Biochemist: The target is a response regulator receiver domain-containing protein from Actinomycetes, possibly just one domain of it.

Target sequence: MRVLIVEDEPYLAEAIRHGLRLEAIAADIAGDGDTALELLGVNAYDIAVLDRDIPGPSGDAVAAHIVASGSGLPILMLTAADRLDDKATGSTTRRPDSSSALMTI

Starting nanobody, numbered sequentially along the chain: QVQLQESGGGLVQAGGSLRLSCVASGRPLSDLTNVWFRQAPGKERKFVAAIDSRGISYAESVKGRFTISRDNAKNTVHLQMNSLKPEDTAVYYCHSYDIRANEPYWGKGTQVTVSS

Predicted structure:
């Protein structure tokens, strides 16, 4: 099983990869949308984990590319809004979309 | 149910300009990720430009020459293509994606041909 992590914050990206490694899951990290698209073109992945707010093509645009490819690669979206809700004194909770492991065309 | 229709393609000399339009019905494009793709004969479909609430992005091969924009009042996405090259010859597809619903929508494509 091989995971693509698309996250521009290197500490978070490495924390996700470390968590997957504890479960014997290999992962590659793309720090921007351009690198994500490159890696998708040369490697086969079983899941993509995308932050929406990344340099270059956004996580949403990378997701659109994955869906357009017809590969059936499942996508988990990380939400940036959850990281700042405590500072905004609001209670807005948005989990990564895990409701559909199959994101197909 | 979103319907997308491209227009504005055609034949143009190298160095010329074209403006592509993609008109949507059914939903506001401002709620979606809007992408232009292109596909040259015998080649894979390639990303050109995207616009959504998070910003605008371009493929490296078109930066500085192409401009994506959106007119929310007309529910239309545009691709202004300047300084066209023969390498830009392709069918251009409008794509709109609702990431929350995982719902992709496609236009039928419009041909752009750049002659030397």
């Amino acid at each position: 099983m091989r995971v693509l992590i698309v996250e521009d914050e290197p500490y978070l990206a490495e924390a996700i990869r470390h968590g997957l490694r504890l479960e014997a899951i290999a992962a590659d990290i793309a720090g921007d949308g351009d690198t994500a698209l490159e890696l998708l073109g040369v490697n086969a992945y079983d899941i993509a984990v995308l932050d929406r707010d990344i340099p270059g093509p956004s996580g949403d645009a990378v997701a659109a590319h994955i869906v357009a490819s017809g590969s059936g690669l499942p996508i988990l979206m990380l939400t940036a809004a959850d990281r700042l809700d405590d500072k905004a004194t609001g209670s807005t909770t948005r989990r990564p979309d895990s409701s559909s492991a199959l994101m197909t065309i | 149910q979103v319907q997308l229709q491209e227009s504005g393609g055609g034949l143009v000399q190298a160095g010329g300009s074209l403006r592509l339009s993609c008109v949507a019905s059914g939903r506001p494009l401002s709620d979606l990720t809007n992408v232009w793709f292109r596909q040259a004969p015998g080649k894979e479909r390639k990303f050109v430009a995207a616009i959504d609430s998070r910003g605008i992005s371009y493929a490296e091969s078109v930066k500085g020459r192409f401009t994506i924009s959106r007119d929310n009042a007309k529910n239309t996405v545009h691709l202004q293509m300047n300084s066209l090259k023969p390498e830009d010859t392709a069918v251009y597809y409008c794509h709109s994606y609702d990431i929350r619903a995982n719902e992709p929508y496609w236009g039928k494509g419009t041909q752009v041909t750049v002659s030397s």

Structural biologist: Every structure and effect here is computed from a prediction of the complex, not measured.

Biochemist: The first mutant is H95F/Y97F, in the binder's CDR3. What do the original residues touch?

Structural biologist: His95 grazes the target's Ala64, and Tyr97 lies against Ala63, Ala64 and Val67 on the same helix. The modelled interface deteriorates, and the mutant has no reliable placement on the target. Both mutations remove polar groups, which might matter even beside a hydrophobic surface, but I can't separate their effects. The starting design remains the baseline.

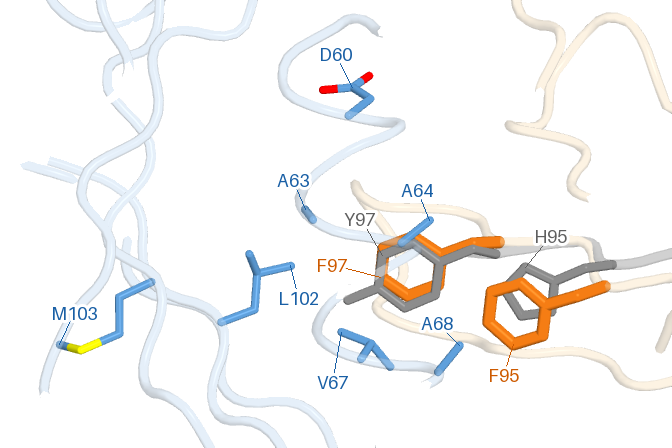
H95F/Y97F near the target's Ala63, Ala64 and Val67, with old side chains gray, new ones orange and target residues blue. These views use one predicted model apiece and draw its polar contacts as dashes; the text counts only contacts that most of the models share.

Biochemist: What about T33Y/N102Q/P104V?

Structural biologist: The binder's Thr33, in CDR1, sits against the target's Asp60 and Ala61. In CDR3, Asn102 brushes the target's Val67 and Pro104 rests on it. This mutant comes out behind in the prediction, with no trustworthy pose. Tyrosine may be too bulky for the threonine's spot, though either CDR3 mutation could contribute.

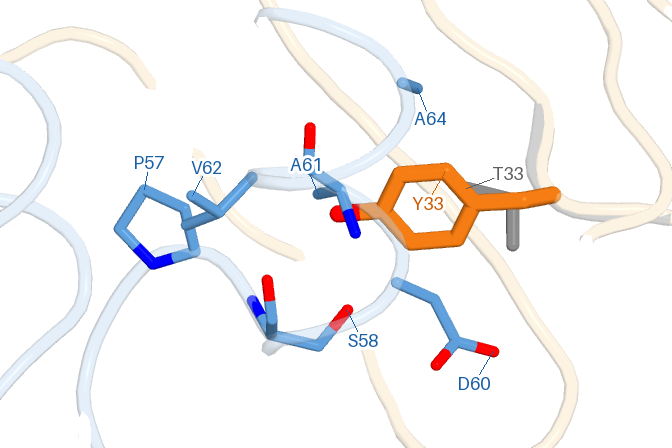
T33Y laid onto the baseline's pose, near the target's Asp60 and Ala61.

Biochemist: How does D52K/R54Q/N102R fare?

Structural biologist: In CDR2, the binder's Asp52 hydrogen-bonds to the target's Ser58, close to the like-charged Asp60. Binder Arg54 forms a salt bridge with target Asp53 and also lies against the positive Arg52. Asn102 has only its slight touch on Val67. The modelled interface deteriorates, and the binder's position becomes uncertain. Losing the hydrogen bond to Ser58 is one possible cause among several.

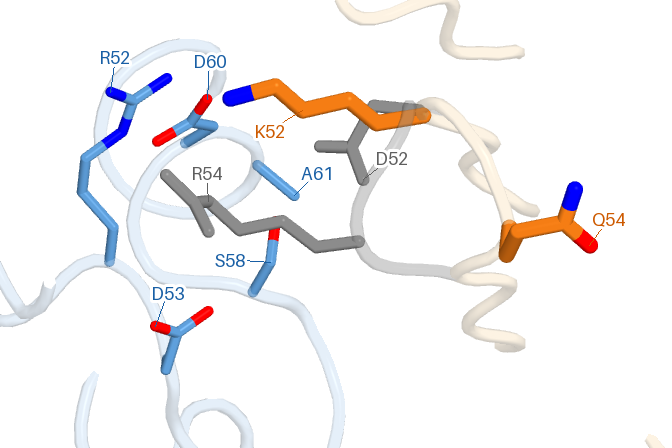
D52K and R54Q superimposed on the baseline's pose, beside the target's Arg52, Asp53, Ser58 and Asp60.

Biochemist: R54D/R100D swaps two arginines for acids.

Structural biologist: Both binder arginines, Arg54 and CDR3's Arg100, are near the target's Arg52, and Arg54 also pairs with Asp53. The mutant falls behind in the prediction and finds no dependable pose. An acid at 54 would face the target's Asp53, turning attraction into repulsion. That could hide whatever R100D does.

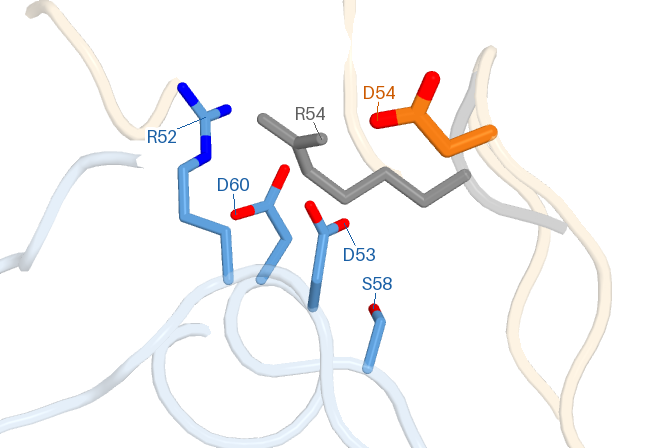
R54D with the target's Arg52, Asp53, Ser58 and Asp60.

Biochemist: And D52F/R54K/I99L?

Structural biologist: Binder Asp52 and Arg54 make those polar contacts with the target's Ser58 and Asp53. Ile99, in CDR3, nestles against target Asp60, Ala63 and Met77. Here the modelled interface deteriorates, leaving no clear arrangement to inspect. Lysine keeps the charge and leucine stays hydrophobic, but phenylalanine cannot hydrogen-bond to Ser58. That makes D52F a suspect, though nothing isolates it.

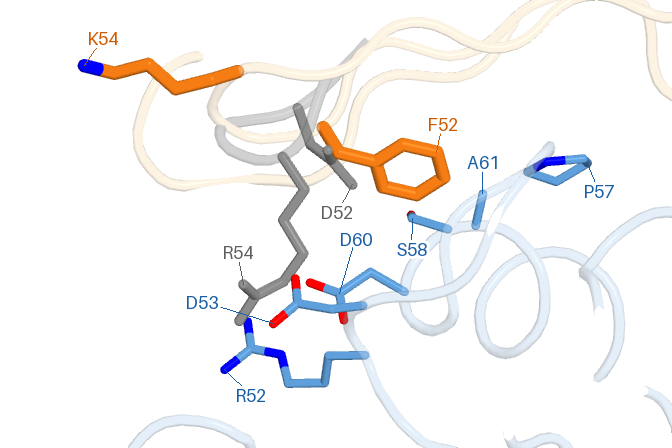
D52F and R54K placed on the baseline's pose, near the target's Arg52, Asp53, Ser58 and Asp60.

Biochemist: What happens with S57D/Y97R/I99V?

Structural biologist: The binder's Ser57, in CDR2, touches the target's Pro57. Tyr97 covers the helix at Ala63, Ala64 and Val67, and Ile99 reaches Asp60, Ala63 and Met77. The combination comes out behind in the prediction, without a credible pose. It puts charges against a proline and a hydrophobic stretch of helix, and neither is likely to repay the cost of shedding water.

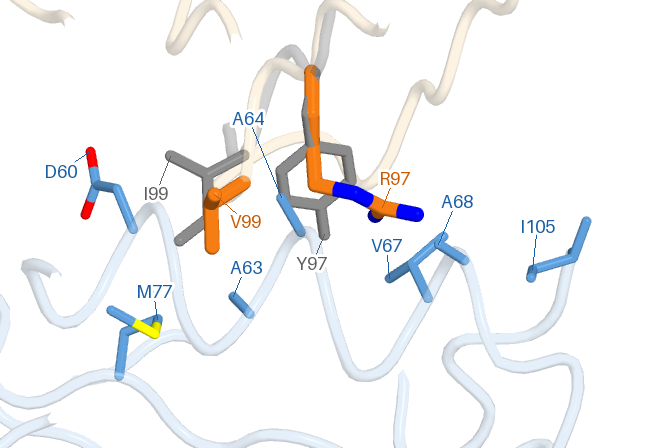
Y97R and I99V overlaid on the baseline's pose, with the target's Ala63, Ala64, Val67 and Met77.

Biochemist: What does R54E do alone?

Structural biologist: It replaces the binder arginine lying against the target's Arg52 and paired with Asp53. The modelled interface deteriorates, and the docking is again unreliable. Glutamate might complement Arg52, but the target's Asp53 and Asp60 are also nearby. I infer that this loop region is too acidic for a negative charge at 54, which fits the mutant containing R54D too.

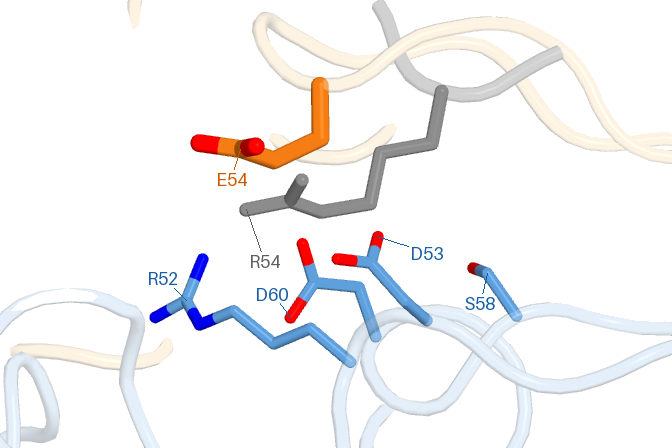
R54E beside the target's Arg52, Asp53 and Asp60.

Biochemist: How about P104Q?

Structural biologist: The binder's Pro104 rests on the target's Val67, toward the end of the helix. The modelled interface improves greatly. Gln104 keeps that contact and adds a hydrogen bond to Val67's backbone. Elsewhere, binder His95 now meets target Ala68, while binder Asn102 hydrogen-bonds to the backbone of target Ser100 and leans on target Leu102. Backbone carbonyls near a helix's end often lack partners, and glutamine can supply a donor where proline cannot. Removing proline may also let CDR3 settle differently. This mutant becomes the baseline.

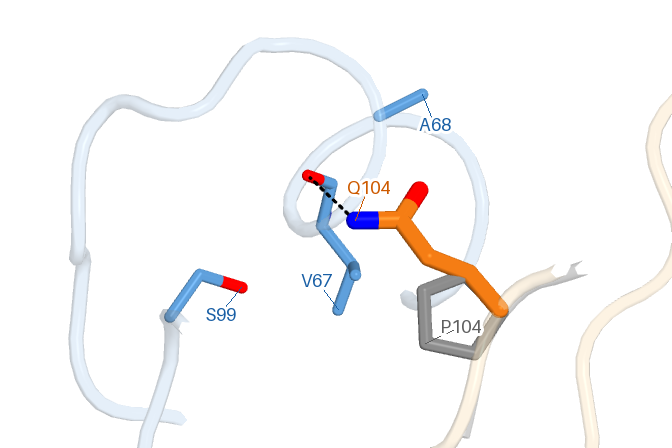
P104Q next to the target's Val67 and Ala68.

Biochemist: On that baseline, what does P28I/R100D give?

Structural biologist: Neither Pro28, in CDR1, nor Arg100 has a lasting contact with the target in this baseline. The mutant comes out ahead in the prediction. Binder Asp100 forms a salt bridge with target Arg52, while Ile28 still makes no persistent contact and Asn102 loses its hydrogen bond to target Ser100. The new charge pair is the likelier explanation, although an indirect effect of P28I is possible. Unlike the earlier mutant containing R100D, this one has Gln104 and no acid at 54. Both mutations are carried forward.

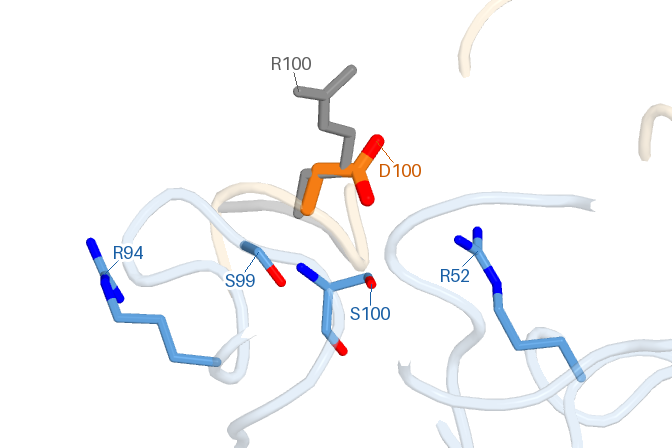
R100D with the target's Arg52, Arg94 and Ser100.

Biochemist: And D52K by itself?

Structural biologist: The binder's Asp52 still hydrogen-bonds to the target's Ser58, near Asp60. The modelled interface deteriorates sharply, and no convincing pose remains. On charge alone, lysine should suit Asp60, but it is longer and cannot accept a hydrogen bond. The short side chain's fit with Ser58 probably outweighs the repulsion, consistent with both earlier mutants that replace Asp52.

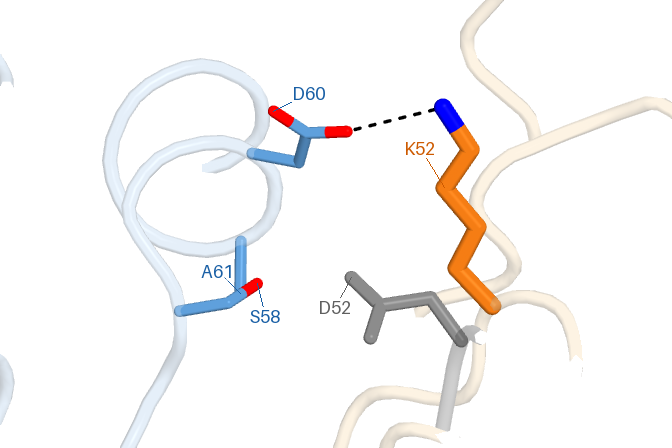
D52K near the target's Ser58, Asp60 and Ala61.

Biochemist: What about Y97I?

Structural biologist: Binder Tyr97 spans the target's Ala63, Ala64 and Val67. This mutant lands far behind in the prediction. Of those residues, Ile97 reaches only Ala64. The binder's framework Phe37 gains contact with Ala64, but His95 comes away from Ala68 and Gln104 no longer rests on Val67. Hydrophobicity alone seems insufficient: a broad ring can cover small helix side chains in a way that a branched chain cannot. Even phenylalanine is doubtful, given H95F/Y97F, so the hydroxyl may matter too.

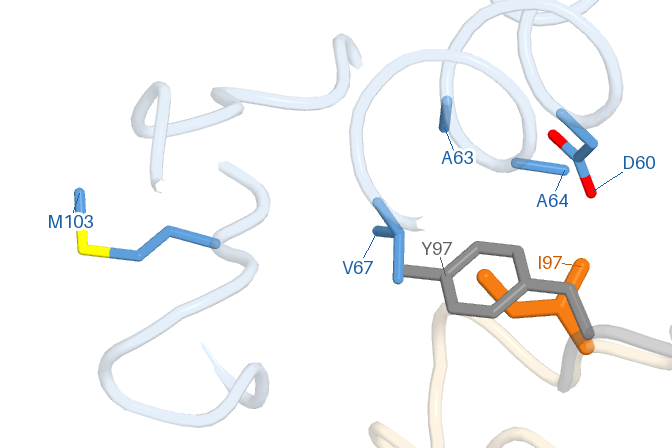
Y97I against the target's Ala63, Ala64 and Val67.

Biochemist: How does Y58F/Y97V/D100S compare?

Structural biologist: The binder's Tyr58, in CDR2, only skims the target's Asp34. Tyr97 covers the helix, and Asp100 pairs with target Arg52. The modelled interface deteriorates badly, with no reliable pose. Valine probably covers the helix poorly, as isoleucine does, and serine gives up the salt bridge. I can't apportion the loss, and the baseline stays.

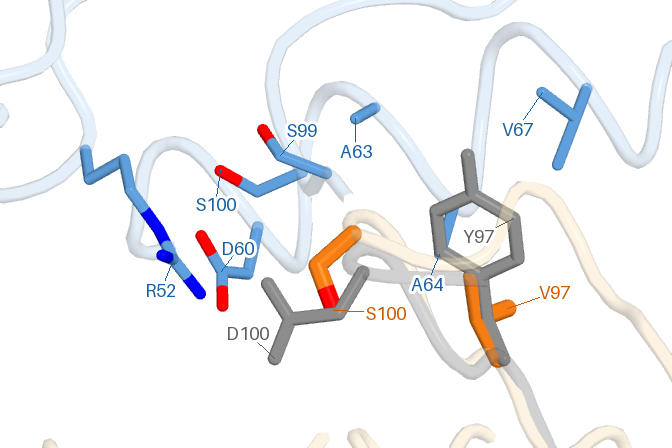
Y97V and D100S set onto the baseline's pose, with the target's Arg52, Ala63, Ala64 and Val67.

Biochemist: What about R54Y/H95F/I99V?

Structural biologist: In this baseline, binder Arg54 lies against the target's Arg52, Asp53 and Ser58, forming salt bridges with Asp53 and Asp60. His95 contacts target Ala64 and Ala68, and Ile99 contacts Asp60 and Met77. The mutant comes out ahead in the prediction. Tyr54 hydrogen-bonds to Arg52 and fits against it, Asp53, Ser58 and Asp60. Phe95 and Val99 keep their predecessors' partners, and framework Phe47 picks up the target's Pro57.

So the salt bridges at 54 are dispensable, at least in this combination. A neutral, polar ring may suit a patch of mixed charge, and phenylalanine may suit the alanines, but no mutation can take the credit alone. All three enter the baseline.

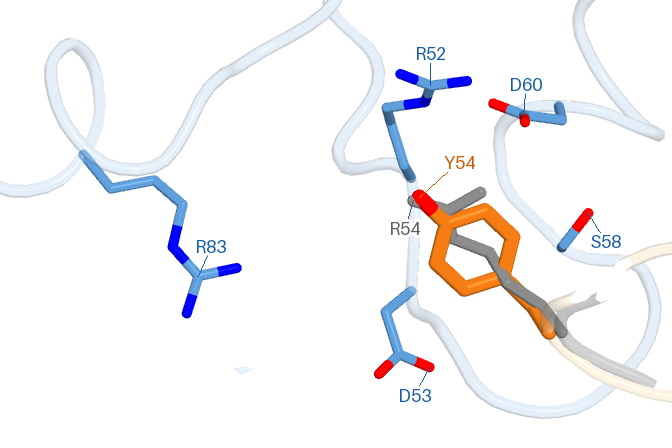
R54Y among the target's Arg52, Asp53, Ser58 and Asp60.

Biochemist: What does T33K/V35L do in CDR1?

Structural biologist: The binder's Thr33 sits against the target's Asp60 and Ala61, while Val35 just reaches Ala64. The modelled interface deteriorates severely. Lys33 gains a salt bridge with Asp60, but loses Ala61 and approaches the like-charged target Arg52. Leu35 makes fuller contact with Ala64. Those gains evidently don't compensate, perhaps because longer side chains crowd a close fit against the helix. Either mutation could be responsible.

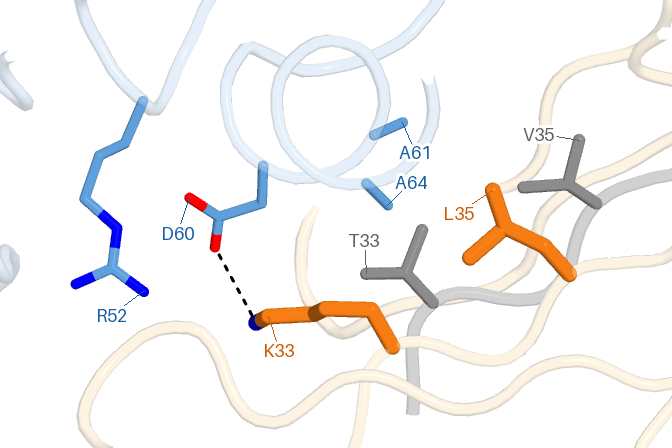
T33K/V35L near the target's Arg52, Asp60, Ala61 and Ala64.

Biochemist: And T33W?

Structural biologist: It replaces the same binder threonine, tucked against target Asp60 and Ala61. The mutant comes out far behind in the prediction and cannot be placed with confidence. Together with the mutants carrying tyrosine and lysine here, this suggests there is little room at the start of the helix.

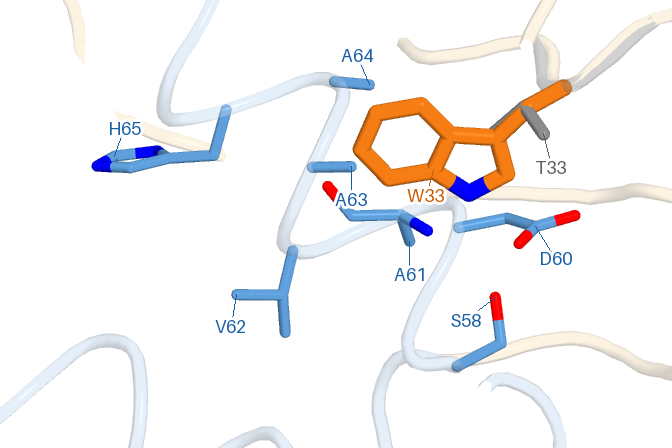
T33W laid onto the baseline's pose, beside the target's Ser58, Asp60 and Ala61.

Biochemist: How does F95Y fare?

Structural biologist: Binder Phe95 lies over the target's Ala64 and Ala68. The modelled interface is essentially unchanged in quality. Tyr95 keeps both contacts and hydrogen-bonds to Ala64's backbone, while binder Phe47 loses touch with target Leu37 and Pro57. The gain and losses may cancel. The baseline keeps Phe95.

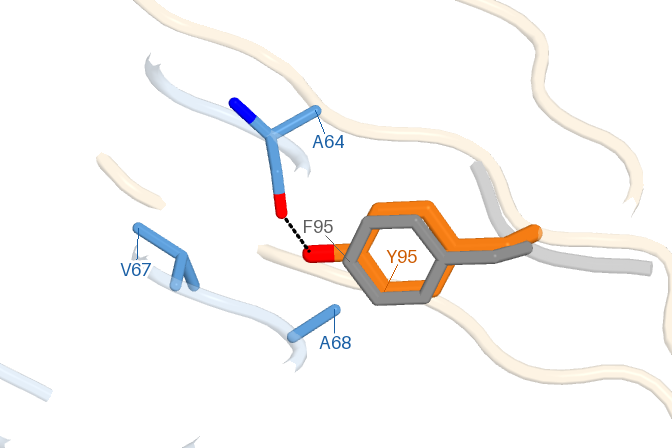
F95Y with the target's Ala64, Val67 and Ala68.

Biochemist: Which design is best overall?

Structural biologist: The one carrying P28I/R54Y/H95F/I99V/R100D/P104Q. It comes out far ahead of the start in the prediction, with a confidently modelled interface.

Its sequence: QVQLQESGGGLVQAGGSLRLSCVASGRILSDLTNVWFRQAPGKERKFVAAIDSYGISYAESVKGRFTISRDNAKNTVHLQMNSLKPEDTAVYYCFSYDVDANEQYWGKGTQVTVSS

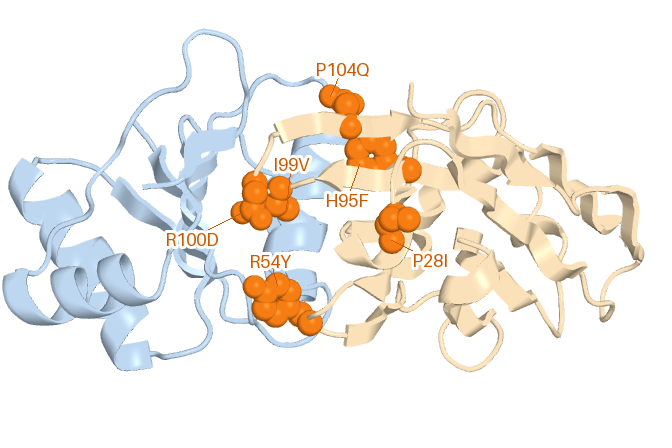
The whole final complex, with the target pale blue, the binder pale orange and side chains that differ from the start as orange spheres.

Biochemist: So what does this target want from a binder?

Structural biologist: The predictions favor close, largely aromatic coverage of its helix from Asp60 to Ala68. Binder Tyr97 is central, with phenylalanine or tyrosine at 95, framework Phe37 and Trp106 at Ala68, and Val99 reaching the target's Met77. Position 33 does best staying small, as threonine. Glutamine at 104, beside Val67, gives the clearest single gain, although the final model shows only its packing, without the backbone hydrogen bond.

At the target's neighboring loop, they favor binder Asp52 for Ser58, and Phe47 and Ser57 against Pro57. Tyr54 and Asp100 both engage the target's Arg52, though each arrives with other mutations. They disfavor large side chains at 33, acids at 54, replacing Asp52 and trading Tyr97 for a smaller, branched residue.